Client: My target is a GIY-YIG nuclease family protein from Bacteroidota: MGGFFMAEYVYILQSEKTGGYYIGQTDDIEKRLMQHNSIDNVEYTKRDQPWALIKTFQCACRLQARRIERHIKNMKNRKYIEDILKHSEIFEKLKIKYPCI

My starting nanobody is: EVQLVESGGGVVQPGGSLRLSCAASGFTLSSYLMYWYRQAAGIERELIASITSSGYTLYADSVKGRFTISRDNSENTMYLQMNSLRAEDTGLYYCVKQSLVVDPSGSGQGYQHWGQGTLVTVSS

Backbone model:
């Protein structure tokens, strides 16, 4: 069935239109994906709809998820995102760098 | 094995109605985010309707008010009721499952499973 406990995630979407990536964080993957693909979407992600969910990473808290999301976005680097998708140890190192305390 | 089988497509006149079905097997349909996509010849696939595991629905502007997505959990089947059909609605209609396969670390890999499609033709 679905998950029993709420968790915080960093997620990666890929545009089916352009192949571009979008990075976000949320405690509700399904709702957030629907928002990105909604006709009522006012974010710049509307332009490249539809979006496919390709990866999630569970974080220990919202602060960790938010800081890792910000880190990845600030790199502004497609290859870095692709490395994260390919090498799970990169995300694990980010969780150490950005602890919940 | 995940299987999605669409049916109910056909030829209708403008203003007509059709109901598409997506029979699911290998998973519980109501536990997943599900979509209807359509593709007209020479055009990219268009996401036209979505239903979340909780039953929340969203529609493309082009179909809002004319199409209704629904499901019957006892039959493990999703539907698309299409009313007031227009020539622009002609295309191949796909049922799509959004999956997330979670490993022991809690990380997930997303997958979309696509049906074979059912053809809808709206001819004047």
């Amino acid at each position: 069935m679905g998950g029993f406990f709420m968790a915080e995630y960093v997620y990666i979407l890929q545009s089916e239109k352009t192949g571009g990536y979008y990075i976000g964080q949320t405690d509700d993957i399904e709702k957030r994906l629907m928002q990105h693909n909604s006709i009522d979407n006012v974010e710049y992600t509307k332009r490249d709809q539809p979006w496919a969910l390709i990866k999630t990473f569970q974080c220990a808290c919202r602060l960790q998820a938010r800081r890792i999301e910000r880190h990845i976005k600030n790199m502004k680097n497609r290859k870095y995102i692709e490395d994260i998708l390919k090498h799970s140890e990169i995300f694990e190192k980010l969780k150490i760098k950005y602890p919940c305390i | 094995e995940v299987q999605l089988v669409e049916s109910g497509g056909g030829v209708v006149q403008p203003g007509g109605s059709l109901r598409l079905s997506c029979a699911a097997s290998g998973f519980t349909l109501s536990s997943y985010l599900m979509y209807w996509y359509r593709q007209a010849a020479g055009i990219e696939r268009e996401l036209i309707a979505s239903i979340t595991s909780s039953g929340y629905t969203l529609y493309a502007d082009s179909v809002k008010g004319r199409f209704t997505i629904s499901r019957d959990n006892s039959e493990n089947t999703m539907y698309l009721q299409m009313n007031s059909l227009r020539a622009e609605d002609t295309g191949l209609y796909y049922c799509v499952k959004q999956s997330l396969v979670v490993d022991p670390s809690g990380s997930g890999q997303g997958y979309q499973h696509w049906g074979q499609g059912t053809l809808v033709t709206v001819s004047s």

Where does it sit?

Consultant: Numbering each chain sequentially, CDR1 and CDR2 meet a target helix bearing Glu30, Leu33 and Met34. CDR3 runs along the target strand from Ile54 to Gln58, and the framework reaches the target's Glu16, Asn37, Ile39 and Pro50. These structures and all binding effects, however plausible, are computed rather than measured.

Client: In CDR3, Gln98 rests on target Leu33, and Gln112 grazes target Glu16 and Ala52. Could Gln98Tyr + Gln112Ile boost affinity?

Consultant: No, predicted binding falls sharply. No reliable pose emerges, so contacts cannot show which swap is responsible.

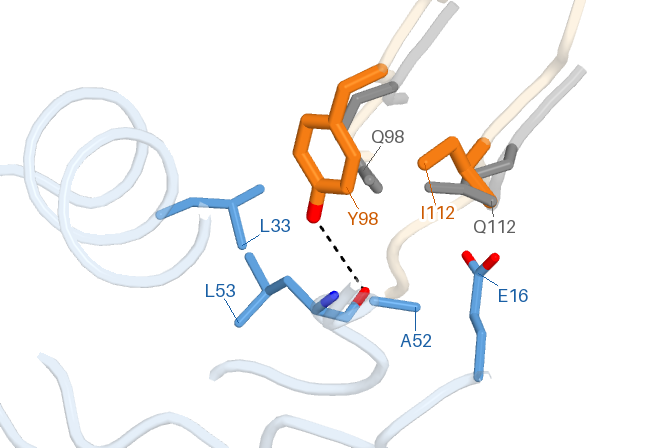
Gln98Tyr + Gln112Ile, with old side chains gray, new ones orange, and target Glu16, Leu33, Ala52 and Leu53 blue. Dashes in these pictures mark polar contacts in a single prediction; the text follows the consensus of the predictions, so the two can differ.

Client: In CDR2, Thr52 lies against target Glu30 and Met34, and Tyr56 brushes that methionine. Does the nanobody bind better with Thr52Ser + Tyr56Arg?

Consultant: Yes, it is predicted to, and this becomes the incumbent, the design later variants build on. Ser52 keeps both contacts, Arg56 skims target Lys31 and Met34, and binder Ser50 leaves Met34. Those contacts don't explain the gain.

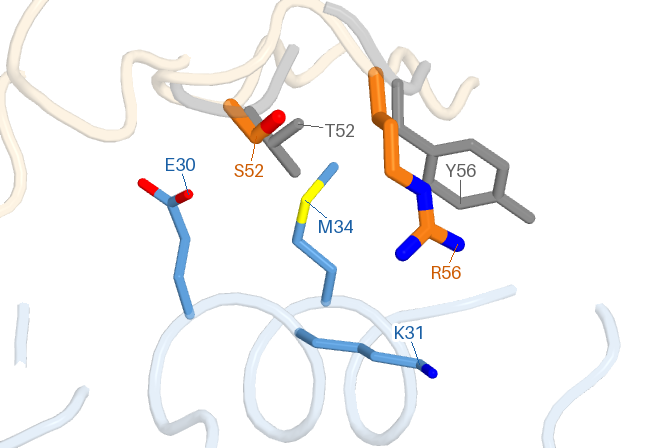
Thr52Ser + Tyr56Arg beside target Glu30, Lys31 and Met34.

Client: CDR2's Ser53 hydrogen-bonds to target Glu30 through backbone and side chain, while CDR3's Leu100 touches target Met1 and Thr56. Does Ser53Asn + Leu100Thr outperform the incumbent?

Consultant: No, it underperforms badly in the predictions. Neither new residue holds a contact, the nanobody shifts, and its Leu33 loses its bond to target Glu30 and its packing against target Leu33 and Met34. New contacts from binder Tyr35 and Tyr37 apparently cannot compensate.

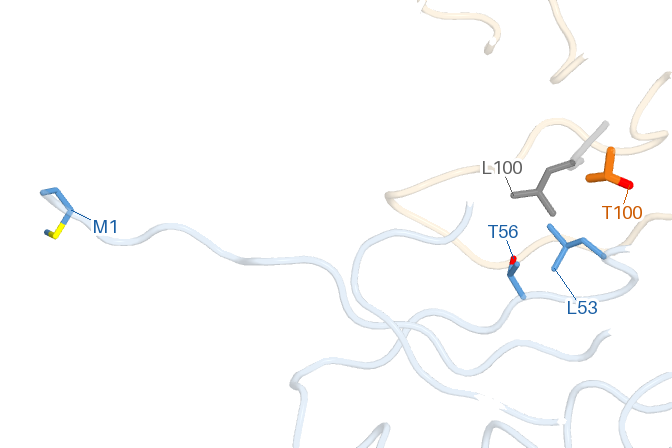
Leu100Thr near target Met1, Leu53 and Thr56.

Client: Ser52 contacts target Glu30 and Met34, and CDR3's Gln109 hydrogen-bonds to target Lys55 and the Ile54 backbone. Does Ser52Arg + Gln109Glu improve or worsen binding?

Consultant: It worsens modelled binding. Arg52 forms salt bridges with target Asp28 and Glu30, and Glu109 with Lys55, but the pose moves and binder Leu33 loses the same helix contacts. The charge pairs probably don't repay that disruption.

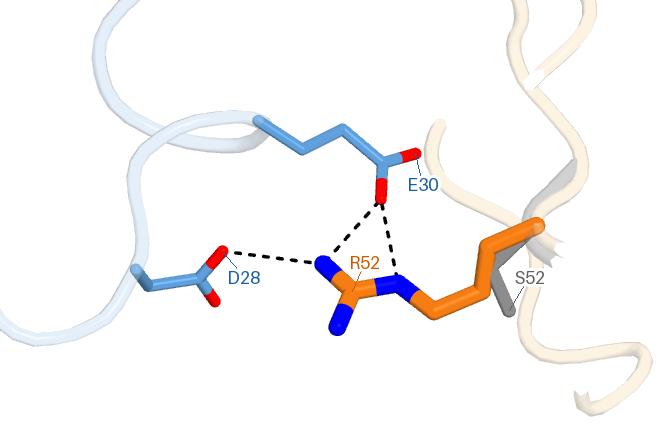
Ser52Arg by target Asp28 and Glu30, with the old binder laid onto the new pose.

Client: CDR1's Tyr32 grazes target Glu30, and CDR2's Leu58 sits against target Met34 and Ser38. Is binding preserved, improved or reduced following Tyr32Arg + Leu58Tyr?

Consultant: Reduced, by prediction. Tyr58 keeps the leucine's partners, while Arg32 finds no lasting contact. Such small changes leave the cause unclear.

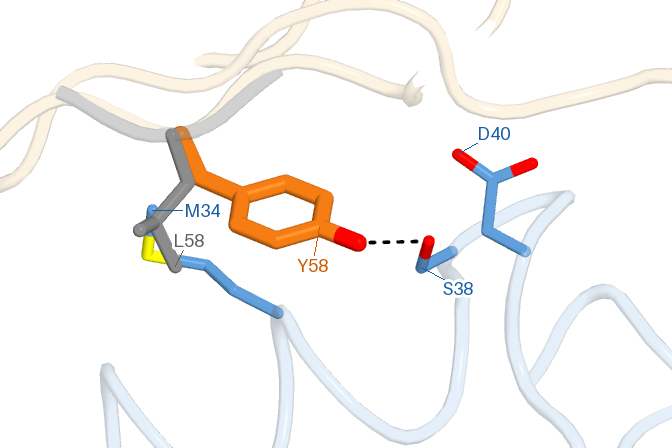
Leu58Tyr near target Met34, Ser38 and Asp40, with the old binder laid onto the new pose.

Client: Could Leu58Asp alone, replacing that leucine against target Met34 and Ser38, boost affinity?

Consultant: Yes, predicted binding rises, and Asp58 joins the incumbent. It gives up Met34 but stays against Ser38 and hydrogen-bonds to it. A short, polar acceptor seems to suit this target loop.

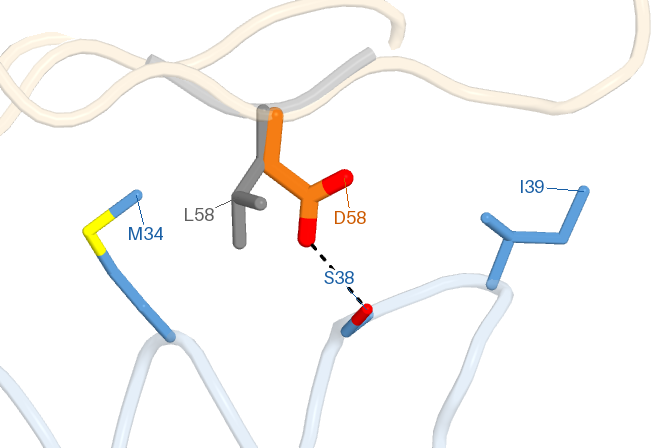
Leu58Asp beside target Met34, Ser38 and Ile39.

Client: In CDR3, Leu100 leans on target Thr56, and Gly106 just reaches target Gln58. Is binding better with Leu100Tyr + Gly106Leu?

Consultant: No, it is computed to be far worse, with no dependable pose. Added bulk may crowd the strand, or the loop may need glycine's flexibility.

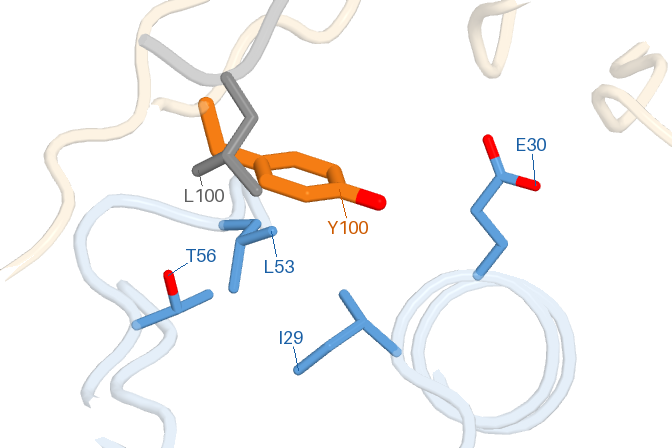
Leu100Tyr among target Ile29, Glu30, Leu53 and Thr56.

Client: CDR3's Ser107 rests on target Phe57. Does the Ser107Asn variant outperform the incumbent?

Consultant: No, they are predicted to perform alike, so the incumbent stays. Asn107 keeps Phe57 and adds a hydrogen bond to the target's Gln58 backbone, which may only repay the cost of shedding water.

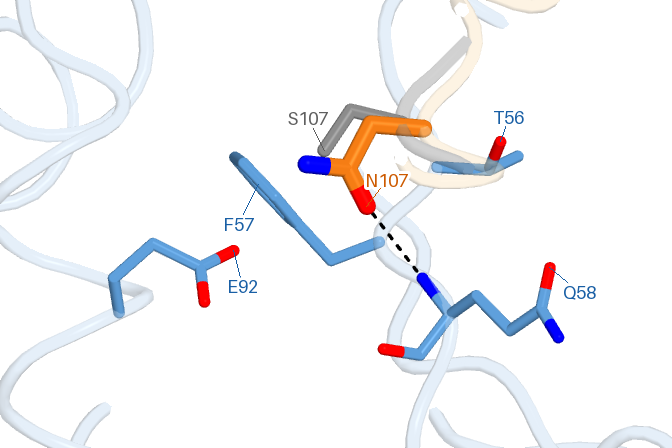
Ser107Asn near target Thr56, Phe57, Gln58 and Glu92.

Client: CDR1's Tyr35 brushes target Leu33, and CDR2's Ser53 hydrogen-bonds to target Glu30. Does Tyr35Ile + Ser53Gly improve or worsen binding?

Consultant: It greatly worsens predicted binding, leaving no trustworthy pose. Glycine removes the hydroxyl and may loosen CDR2, but losing the tyrosine could matter too.

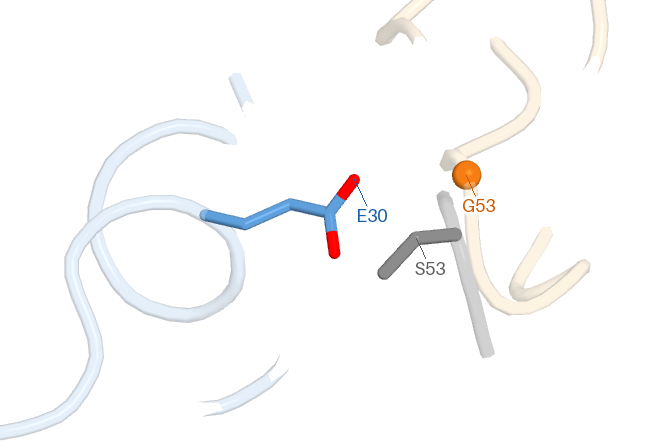
Ser53Gly beside target Glu30.

Client: Ser107 lies on target Phe57, and Gln109 bonds to the target's Ile54 backbone. Is binding preserved, improved or reduced following Ser107Asn + Gln109Thr?

Consultant: Improved in the predictions, and both swaps join the incumbent. Asn107 again bonds to the target's Gln58 backbone, while Thr109 trades Ile54 for a hydrogen bond to target Lys55. Since Ser107Asn alone looks neutral, threonine probably supplies the gain, alone or in concert with it. Its branched side chain favors strand geometry.

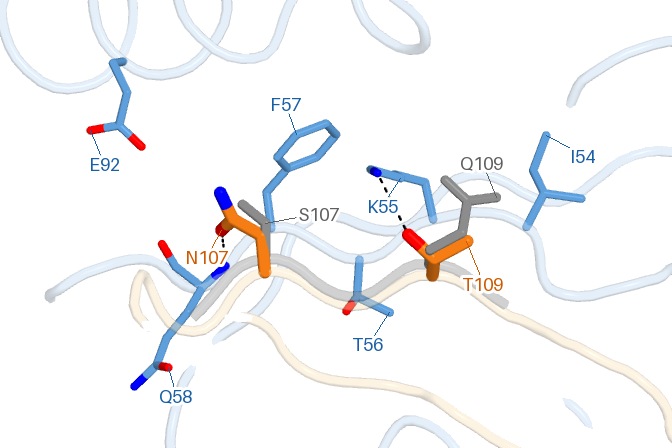
Ser107Asn + Gln109Thr along target Ile54 to Gln58.

Client: Arg56 skims target Lys31 and Met34, and Asp58 bonds to target Ser38. Could Arg56Ile + Asp58Ser boost affinity?

Consultant: No, binding is expected to stay level, and neither swap is kept. Both new residues graze Met34, and Ser58 only brushes Ser38. That hydrogen bond may be dispensable, unless Ile56 offsets its loss.

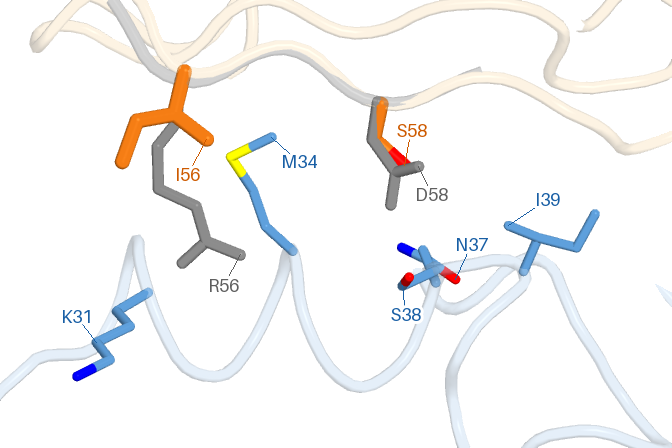
Arg56Ile + Asp58Ser near target Lys31, Met34 and Ser38.

Client: Ser52 touches target Glu30 and Met34, and Asn107 engages target Phe57 and Gln58. Is binding better with Ser52Tyr + Asn107Met?

Consultant: No, it is modelled as far worse. Tyr52 keeps its partners, Met107 lies against target Lys55, Phe57 and Ser88, and binder Gly106 bonds to the Gln58 backbone. But binder Leu33 loses its Glu30 bond, and Gln98 leaves target Leu33. As with arginine, bulk at 52 may disturb the helix contacts, though neither variant isolates it.

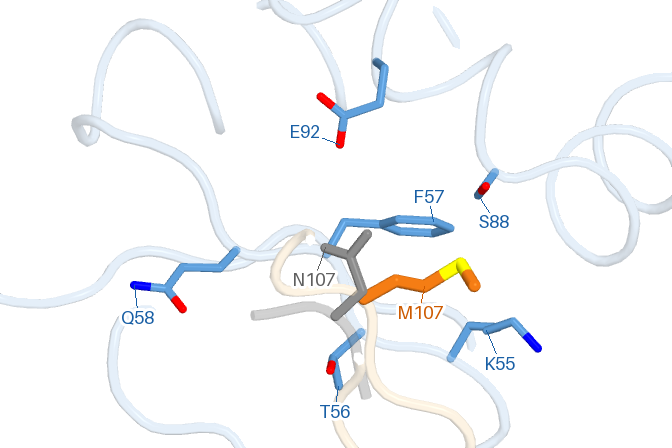
Asn107Met near target Lys55, Phe57, Gln58 and Ser88.

Client: Tyr32 grazes target Glu30, and CDR3's Gly110 pairs backbones with target Ile54. Does Tyr32Asp + Gly110Leu outperform the incumbent?

Consultant: No, its predicted binding is much poorer, with no credible pose. Leucine may obstruct the strand pairing, or aspartate may repel Glu30.

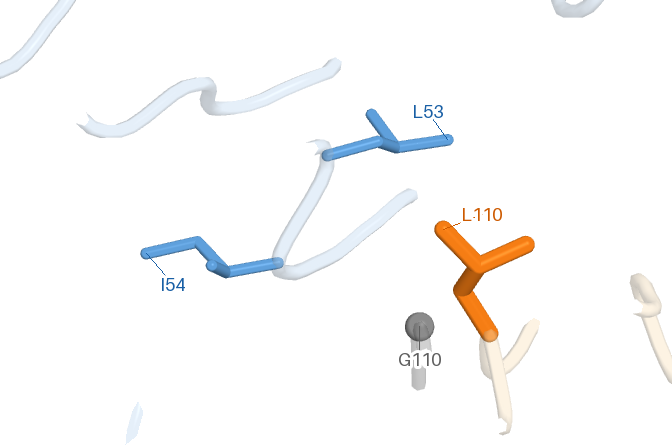
Gly110Leu beside target Leu53 and Ile54.

Client: Ser53 bonds to target Glu30 through backbone and hydroxyl. Does Ser53Val improve or worsen binding?

Consultant: Neither; the prediction looks neutral, and serine stays. Val53 keeps the backbone bond and nestles against Glu30, although binder Leu33 loses its own bond there. Packing may substitute for the hydroxyl.

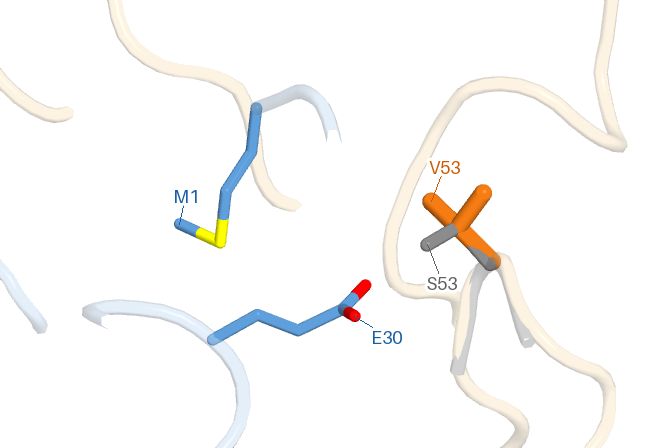
Ser53Val near target Met1 and Glu30.

Client: Tyr32 brushes target Glu30, and Gln98 rests on target Leu33. Is binding preserved, improved or reduced following Tyr32Thr + Gln98Tyr?

Consultant: Preserved, as modelled, so the incumbent stands. Thr32 still grazes Glu30, and Tyr98 settles on target Leu53. Tyrosine can apparently fit, which casts suspicion on Gln112Ile in the first variant, though the backgrounds differ.

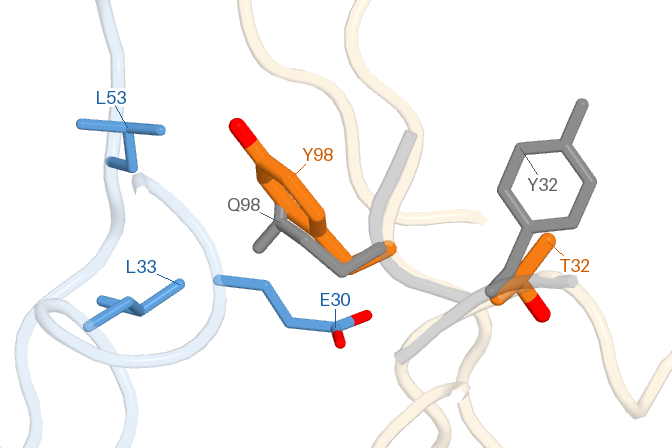
Tyr32Thr + Gln98Tyr near target Glu30, Leu33 and Leu53.

Client: Asp58 bonds to target Ser38, and CDR3's Gly108 pairs backbones with target Thr56. Could Asp58Tyr + Gly108Glu boost affinity?

Consultant: No, predicted binding drops steeply, and no convincing pose remains. The earlier Tyr58 variant keeps a pose, so Glu108 may be disrupting the strand pairing, though both swaps could contribute.

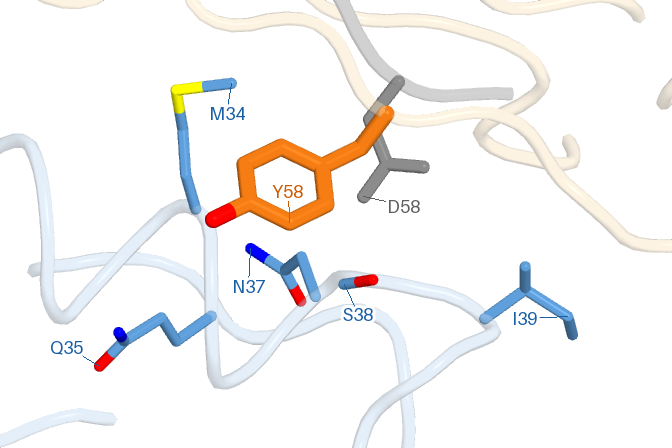
Asp58Tyr near target Met34, Asn37, Ser38 and Ile39.

Client: Which design is best overall?

Consultant: Thr52Ser + Tyr56Arg + Leu58Asp + Ser107Asn + Gln109Thr, predicted to bind far better than the start, with a confidently modelled interface: EVQLVESGGGVVQPGGSLRLSCAASGFTLSSYLMYWYRQAAGIERELIASISSSGRTDYADSVKGRFTISRDNSENTMYLQMNSLRAEDTGLYYCVKQSLVVDPSGNGTGYQHWGQGTLVTVSS

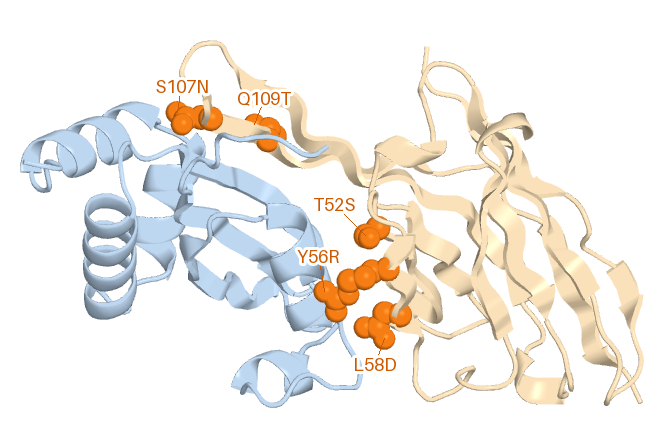
The final complex, target pale blue and binder pale orange, with side chains that differ from the start as orange spheres.

Client: What does this target want from a binder?

Consultant: Along the strand, the predictions favor Gly108 and Gly110 pairing with target Thr56 and Ile54, Thr109 bonding to target Lys55, and Leu100 against Thr56. At the helix, they favor binder Leu33 seated on target Glu30, Leu33 and Met34, a small residue at 52, and serine or valine at 53 with its backbone bonded to Glu30. Binder position 58 does best short and polar beside target Ser38, while framework Tyr37, Leu47 and Asp61 supply flanking contacts.

They disfavor bulk at 52, tyrosine at 58, replacing Leu100 or the glycines at 106, 108 and 110, and salt bridges that displace the pose, although each warning rests on paired swaps.